Client: How does a binder grip a helical surface where acidic side chains, comfortable in water, lie beside a small hydrophobic patch? My target is a cytochrome c domain-containing protein from Flavobacteriaceae, and my binder is a nanobody.

Target: MKSINIPILLLSLIILSGCSNDSQSDLVEEQNPGASVTYSNTIQAIINNNCVGCHSNPPRNGAPFPLSNFDEVSTRANSGQLLRAISRQTGEPRAMPPSGRLPQATIDLVEQWIDEGLQEN

Starting nanobody: AVQLQASGGGFVQPGGSLRLSCAASGFTISTGRMGWFRQAPGKEREFVSSILGRIDFTNYADSVKGRFTISRDNSKNTVYLQMNSLRAEDTATYYCAKRQYLGGGSSNYYWGQGTQVTVSS

The two are predicted to dock like this:
């Protein structure tokens, strides 16, 4: 019997059939999907932790441009250069970072930011 | 409900062309990543091509680069795969897929029904 929880309006939760319900897999699709990704809340840290060692201002170690602020990062994101470089497999020409590909979840956050319109905040 | 309807498959001789279509409903293709995968009998499903919803960012498997072109028409909510210079090795069931961001870097995939492509003389 599923429960009936009735707080009025907003309830709806519901689907707990089953039972020994450590079924975290069933809940993954419901956690906060579509949460916005912005430069300040997510992308700045990714870039600073993985890219700015070479893509500083001025760039070092042969990097062709800096990635030290929102305008610089968003320019490369908007052209597709950022996502293309980080999406390549380790060892391919121009794959970034040179030390190894970022985890796919990290790359997916960058992709989400681009797809949501490159918001700064 | 999210649905992806792939169509356009058929029988074609080597060197021929086909265009596959993936009509989406339940979401707009202007966000997220859409793609094509294929599976030949007895083989694992493999990536063919993908396109991002907001910018011109496309990827192709090495085996199809230069022969296949992915594109989209947002007004028809449809993604296409133009397949040229087809070879017997391209024979497979082709599936359209959509990546959905779940937050925190997690993603889910929605899969369409497949459409059969057979390349044989």

Consultant: It has to offer polar partners in place of the water it displaces. Here the binder's CDR1 and CDR3 loops face target acids D108, E111 and D115, while CDR2 reaches toward target L83 and I114. Numbering is sequential along each chain, with no antibody scheme. All structures and binding outcomes here are computed predictions, not laboratory measurements.

Client: What happens with D56→L and R99→K?

Consultant: Binder D56 has no lasting contact, while R99 in CDR3 forms salt bridges with target D108 and E111. The mutant is more likely to bind, by the model, and becomes the current lead, on which the next substitutions are made. K99 keeps the bridges and L56 finds no partner. Lysine may suit these acids better, but the pairing prevents assigning credit.

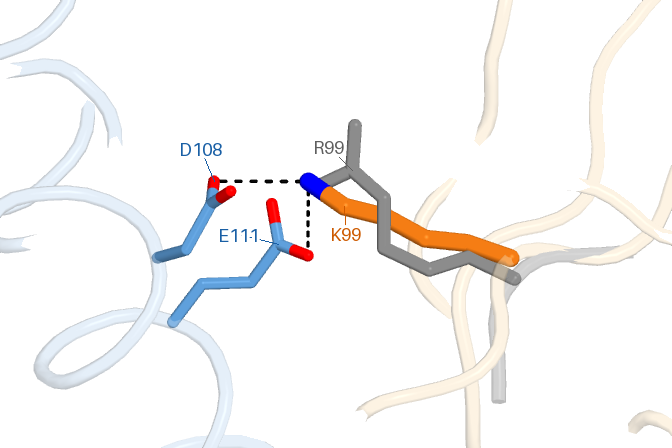
R99→K beside target D108 and E111, with the old side chain gray, the new one orange and target residues blue. In every panel, a dashed line is a polar contact in that particular model; the discussion ignores those that don't recur across predictions.

Client: And L52→I?

Consultant: This CDR2 leucine rests against target E111 and D115. The substitution is predicted to be harmful. Isoleucine only grazes those residues and target L83, probably because branching nearer the backbone changes its reach.

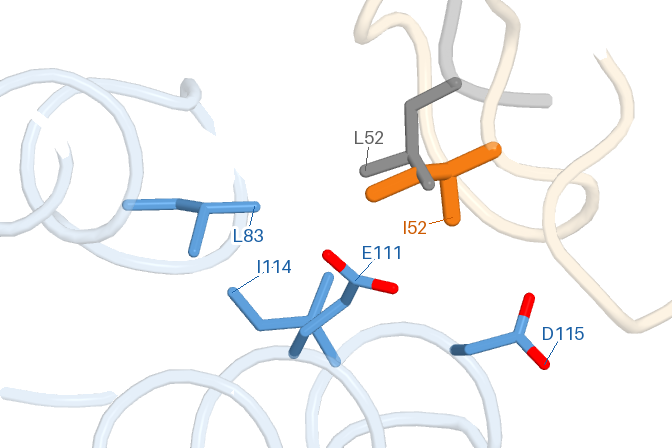
L52→I among target L83, E111, I114 and D115.

Client: What about G53→K with Y101→L?

Consultant: Binder G53 skims target D115, and Y101 hydrogen-bonds to target E111 while lying against Q112. By the model, this mutant is far less likely to bind. It has no reliable placement, so losing the tyrosine's ring and hydroxyl is only a plausible cause.

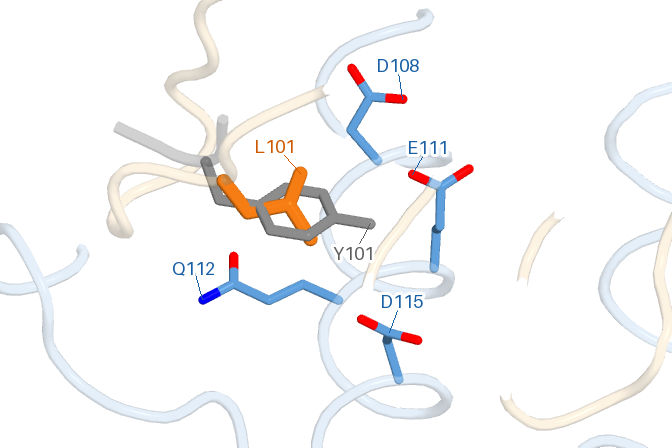
Y101→L overlaid on the earlier pose, near target D108, E111, Q112 and D115.

Client: Suppose L52→I comes with K99→N?

Consultant: The leucine contacts target E111 and D115, and the lysine pairs with D108 and E111. The combination is predicted to be very harmful, and its position on the target is uncertain. Neutral asparagine cannot form salt bridges, which probably adds to the cost of isoleucine.

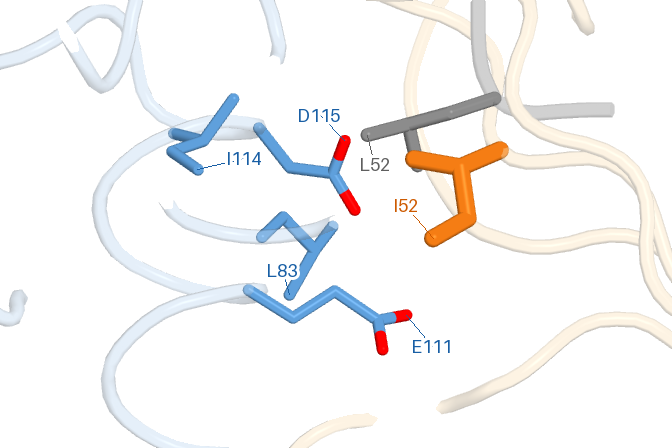
L52→I with target L83, E111, I114 and D115.

Client: How do G104→N and G105→F fare?

Consultant: These CDR3 glycines brush the target helix around A105 and L109. Replacing them makes binding less likely, by the model. The nanobody shifts, with N104 just reaching target L109 and F105 grazing target Q31. The loop may give up useful flexibility for little new contact.

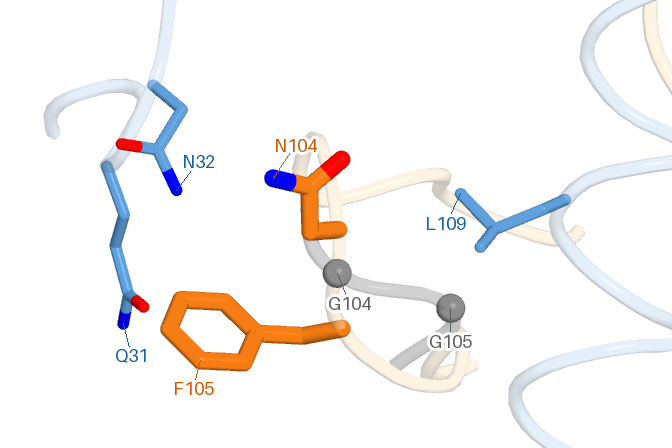
G104→N and G105→F near target Q31, N32 and L109.

Client: What of I55→W and F57→I in CDR2?

Consultant: Binder I55 sits against target I114, and F57 covers target L83 and R84. The model makes this mutant much less likely to bind and gives no trustworthy arrangement. Redistributing bulk may spoil the fit over the hydrophobic patch, though either substitution could be responsible.

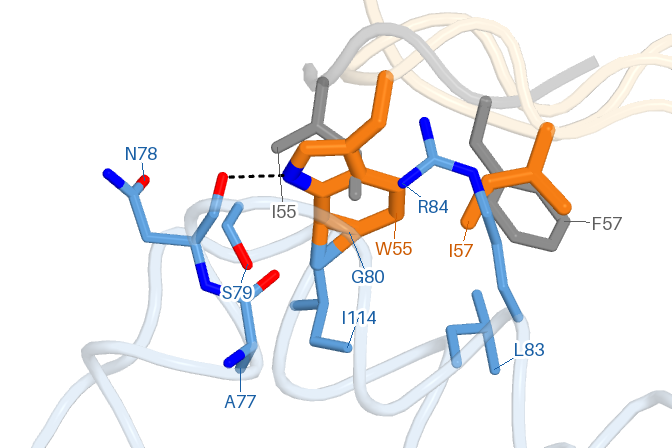
I55→W and F57→I near target N78, G80, L83, R84 and I114.

Client: And R54→Q with L102→H?

Consultant: Binder R54 hydrogen-bonds to the backbone of target D115 and leans on G117, while L102 scarcely meets target G34. Together the substitutions are predicted to be very harmful, leaving no dependable pose. The arginine has more contact to lose, making its removal the likelier cause.

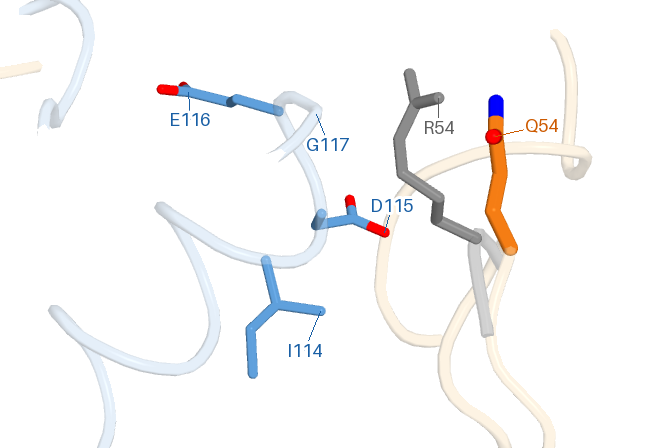
R54→Q overlaid on the earlier pose, beside target I114 through G117.

Client: What about G32→Y with R54→K?

Consultant: Binder G32 in CDR1 hydrogen-bonds through its backbone to target D115, whose own backbone accepts a bond from R54. Binding is far less likely, by the model, and the new contacts cannot be trusted. Tyrosine may crowd a close approach, or lysine may fail to mimic arginine despite sharing its charge.

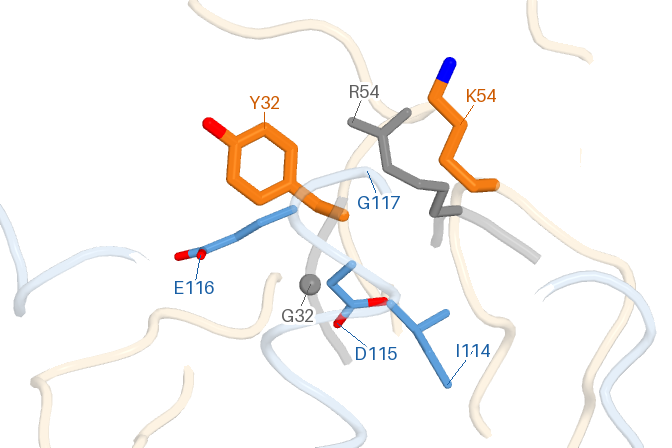
R54→K and G32→Y beside target I114 through G117.

Client: How about I55→Y and F57→W?

Consultant: In the current lead, these positions cover target I114, L83 and R84. The pair is predicted to be harmless but no help, so it is not kept. Y55 hydrogen-bonds to the backbone of target A77, and both rings reach target G80. Binder R54 trades its bond to target D115 for bonds to N78 and I114, while binder R33 and L52 lose packing against target E111. Gains and losses seem to cancel.

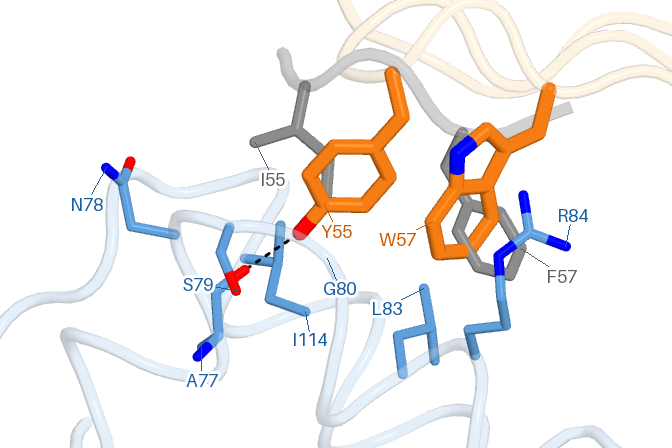
I55→Y and F57→W near target A77, G80, L83, R84 and I114.

Client: What does R54→H do alone?

Consultant: The arginine lies along target D115 and G117, bonding to the D115 backbone. Histidine is predicted to be harmful. The pose moves, and H54 rests on target I114 without that bond. Arginine's length and hydrogen-bond donors probably matter, which also fits the glutamine and lysine mutants.

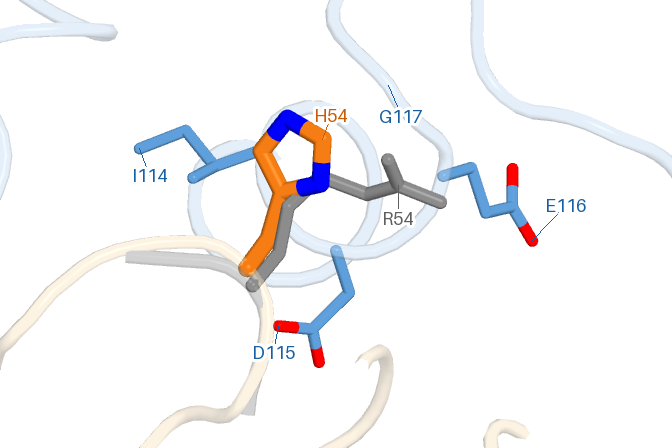
R54→H beside target I114 through G117.

Client: And F57→D with G103→H?

Consultant: Binder F57 lies over target L83 and R84, while G103 has no regular partner. This mutant is about as likely to bind, by the model, and the current lead stays. In a shifted pose, D57 still touches L83 and forms a salt bridge with R84. Binder N59 also hydrogen-bonds to R84, and H103 meets target G34. These additions may offset the lost ring.

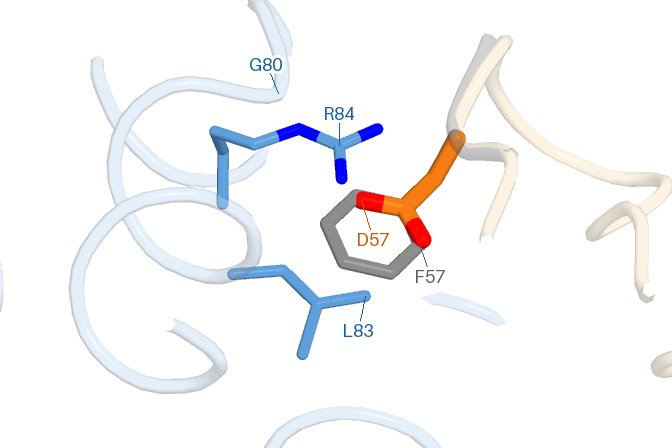
F57→D near target G80, L83 and R84.

Client: What comes of G53→M and S106→G?

Consultant: Binder G53 only brushes target D115, and S106 makes no sustained contact. The pair is predicted to be helpful and joins the current lead. M53 has no steady partner, and G106 lightly touches target A105 and D108. The nanobody resettles, however, bringing L52 against target I114 and F57 against target G80. The benefit may be indirect, through loop shape, and neither substitution can claim it alone.

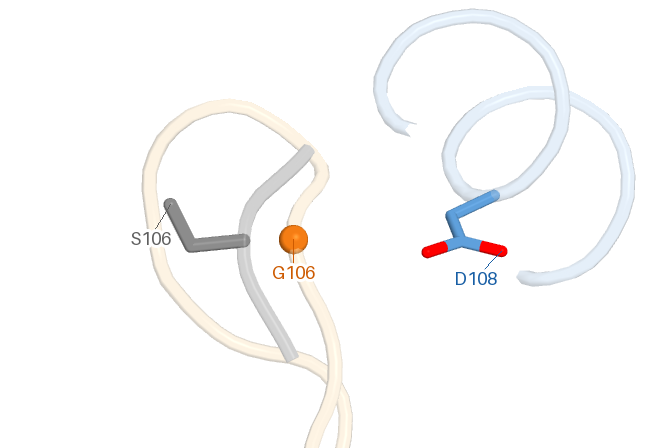
S106→G beside target D108.

Client: What about M53→L with K99→R?

Consultant: The methionine holds no contact, while the lysine bridges target D108 and E111 and presses against E111. The mutant is less likely to bind, by the model. L53 remains unengaged and R99 keeps the bridges, but the pose shifts and binder S107 loses a hydrogen bond to target D108. Either substitution might cause that movement.

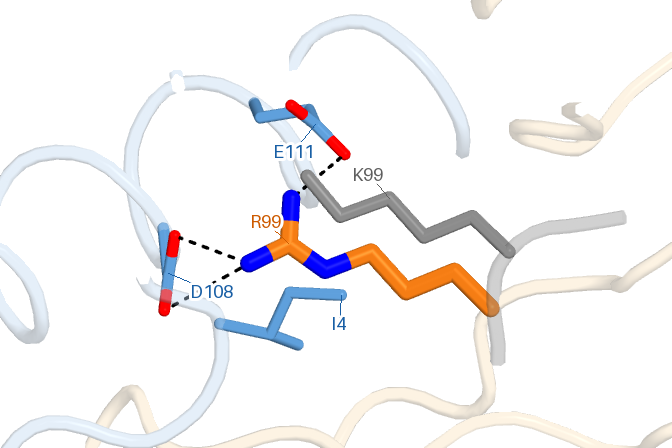
K99→R with target I4, D108 and E111.

Client: And K99→R by itself?

Consultant: The lysine starts with those same contacts to target D108 and E111. Arginine alone is predicted to be harmful. The salt bridges survive, but the packing against E111 goes. Since the charge is unchanged, lysine's smaller tip probably fits these acids better.

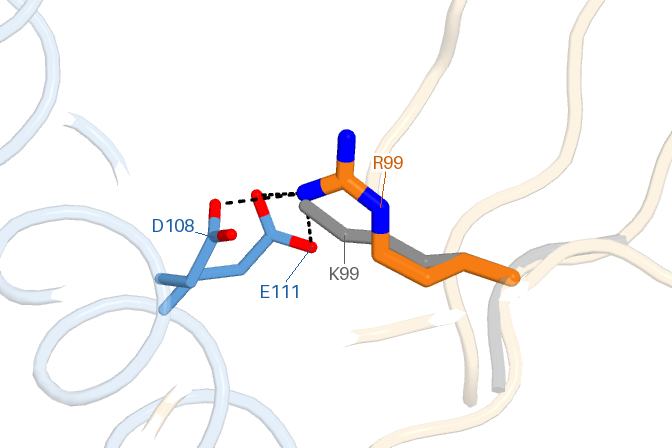
K99→R beside target D108 and E111.

Client: What does R33→Y do?

Consultant: This CDR1 arginine lies against target E111 and forms a salt bridge with it. By the model, the mutant is more likely to bind, and it becomes the current lead. Tyrosine keeps the packing without the bridge. Binder T58 gains a backbone hydrogen bond to target R84, while K99 loses its packing on E111, so that contact alone cannot explain lysine's advantage. With K99 still pairing with E111, a ring may be more useful here than another charge.

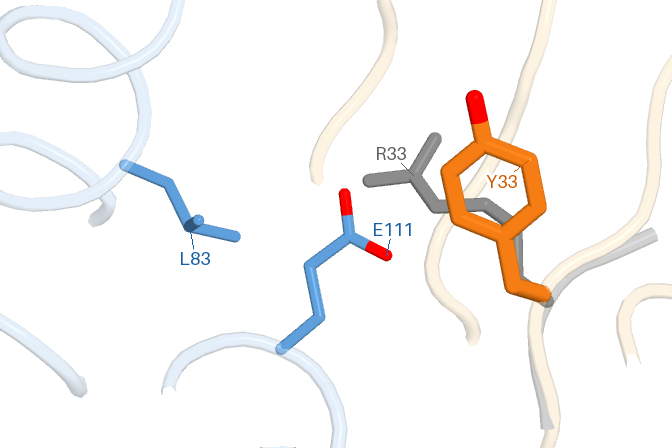
R33→Y near target L83 and E111.

Client: How about G106→Y?

Consultant: Binder G106 now shares a backbone-to-backbone hydrogen bond with target A105. Tyrosine is predicted to be harmless, with no gain, and is not carried forward. It makes no stable contact, and binder S107 loses its hydrogen bonds to target D108. The contacts do not explain why this costs so little.

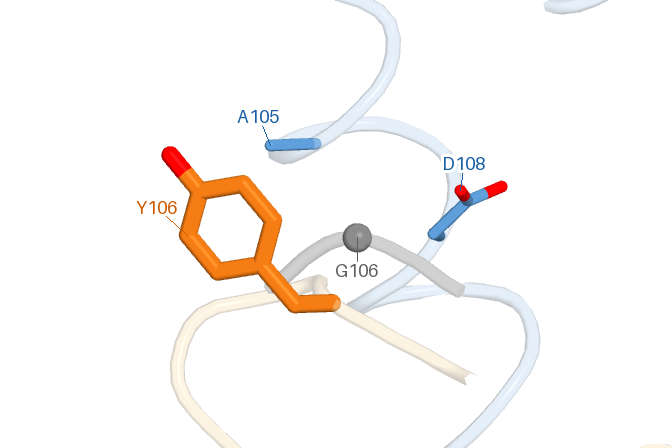
G106→Y near target A105 and D108.

Client: And I55→F?

Consultant: The isoleucine nestles against target N78 and I114. Phenylalanine makes binding far less likely, by the model. Its ring touches target G80, L83 and I114, while binder F57 loses L83 and T58 loses its bond to target R84. It seems to compete with F57 for space, although the tolerated Y55 and W57 pair suggests that rings can fit in another context.

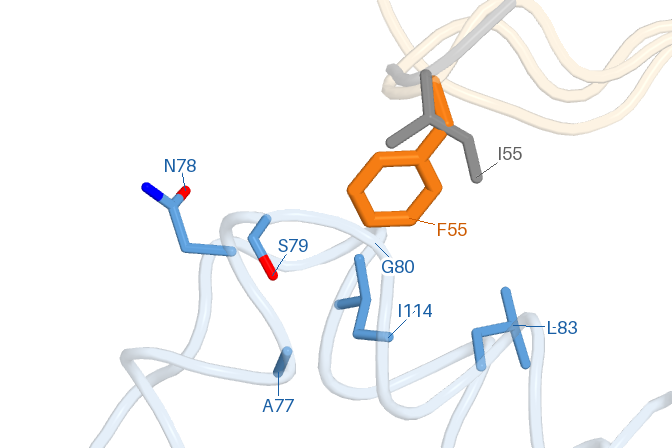
I55→F among target N78, G80, L83 and I114.

Client: What about I55→H with Y101→F?

Consultant: Binder I55 touches target N78 and I114. Y101 spans target D108, E111, Q112 and D115, hydrogen-bonding to E111. This pair is predicted to be very harmful. F101 keeps the packing but lacks the bond, H55 adds a hydrogen bond to N78, and the pose shifts, drawing binder F57 off target R84. The missing hydroxyl, the rearranged CDR2 or both may be responsible.

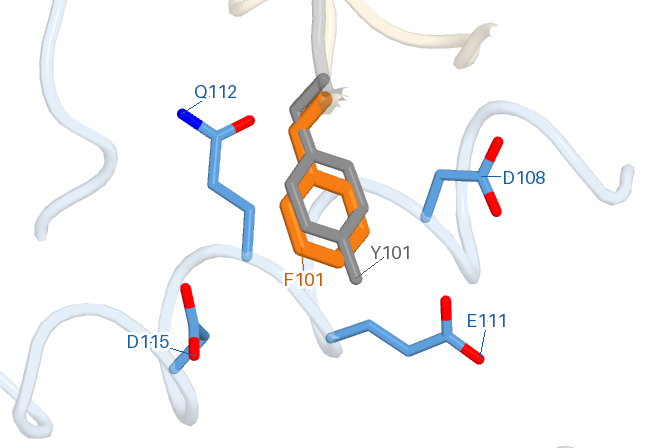
Y101→F against target D108, E111, Q112 and D115.

Client: Which design comes out best overall?

Consultant: The one carrying R33→Y, G53→M, D56→L, R99→K and S106→G. By the model, it is far more likely to bind than the starting nanobody, and its interface is confidently predicted.

Final nanobody: AVQLQASGGGFVQPGGSLRLSCAASGFTISTGYMGWFRQAPGKEREFVSSILMRILFTNYADSVKGRFTISRDNSKNTVYLQMNSLRAEDTATYYCAKKQYLGGGGSNYYWGQGTQVTVSS

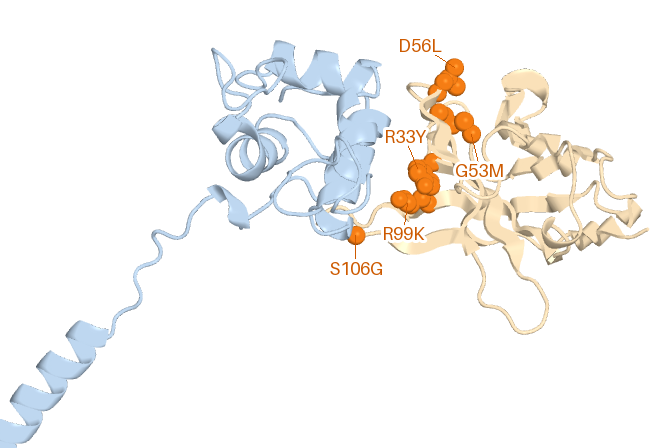
The final complex, with the target pale blue, the binder pale orange and side chains that differ from the start as orange spheres.

Client: So what does this target want from a binder?

Consultant: Along the acidic helix, the predictions favor lysine at binder position 99 to pair with target D108 and E111, and tyrosines at 33 and probably 101 against E111. Around target D115, they favor arginine at binder 54, with G32 offering its backbone. Over target L83, R84 and I114, they favor binder L52, I55 and F57, though 57 accepts tryptophan or aspartate in particular pairings.

They argue against isoleucine at binder 52, histidine at 54, phenylalanine at 55, arginine at 99, and replacing glycines 104 and 105 together. At this site, predicted binding appears to depend on side-chain shape even when charge or hydrophobicity is preserved.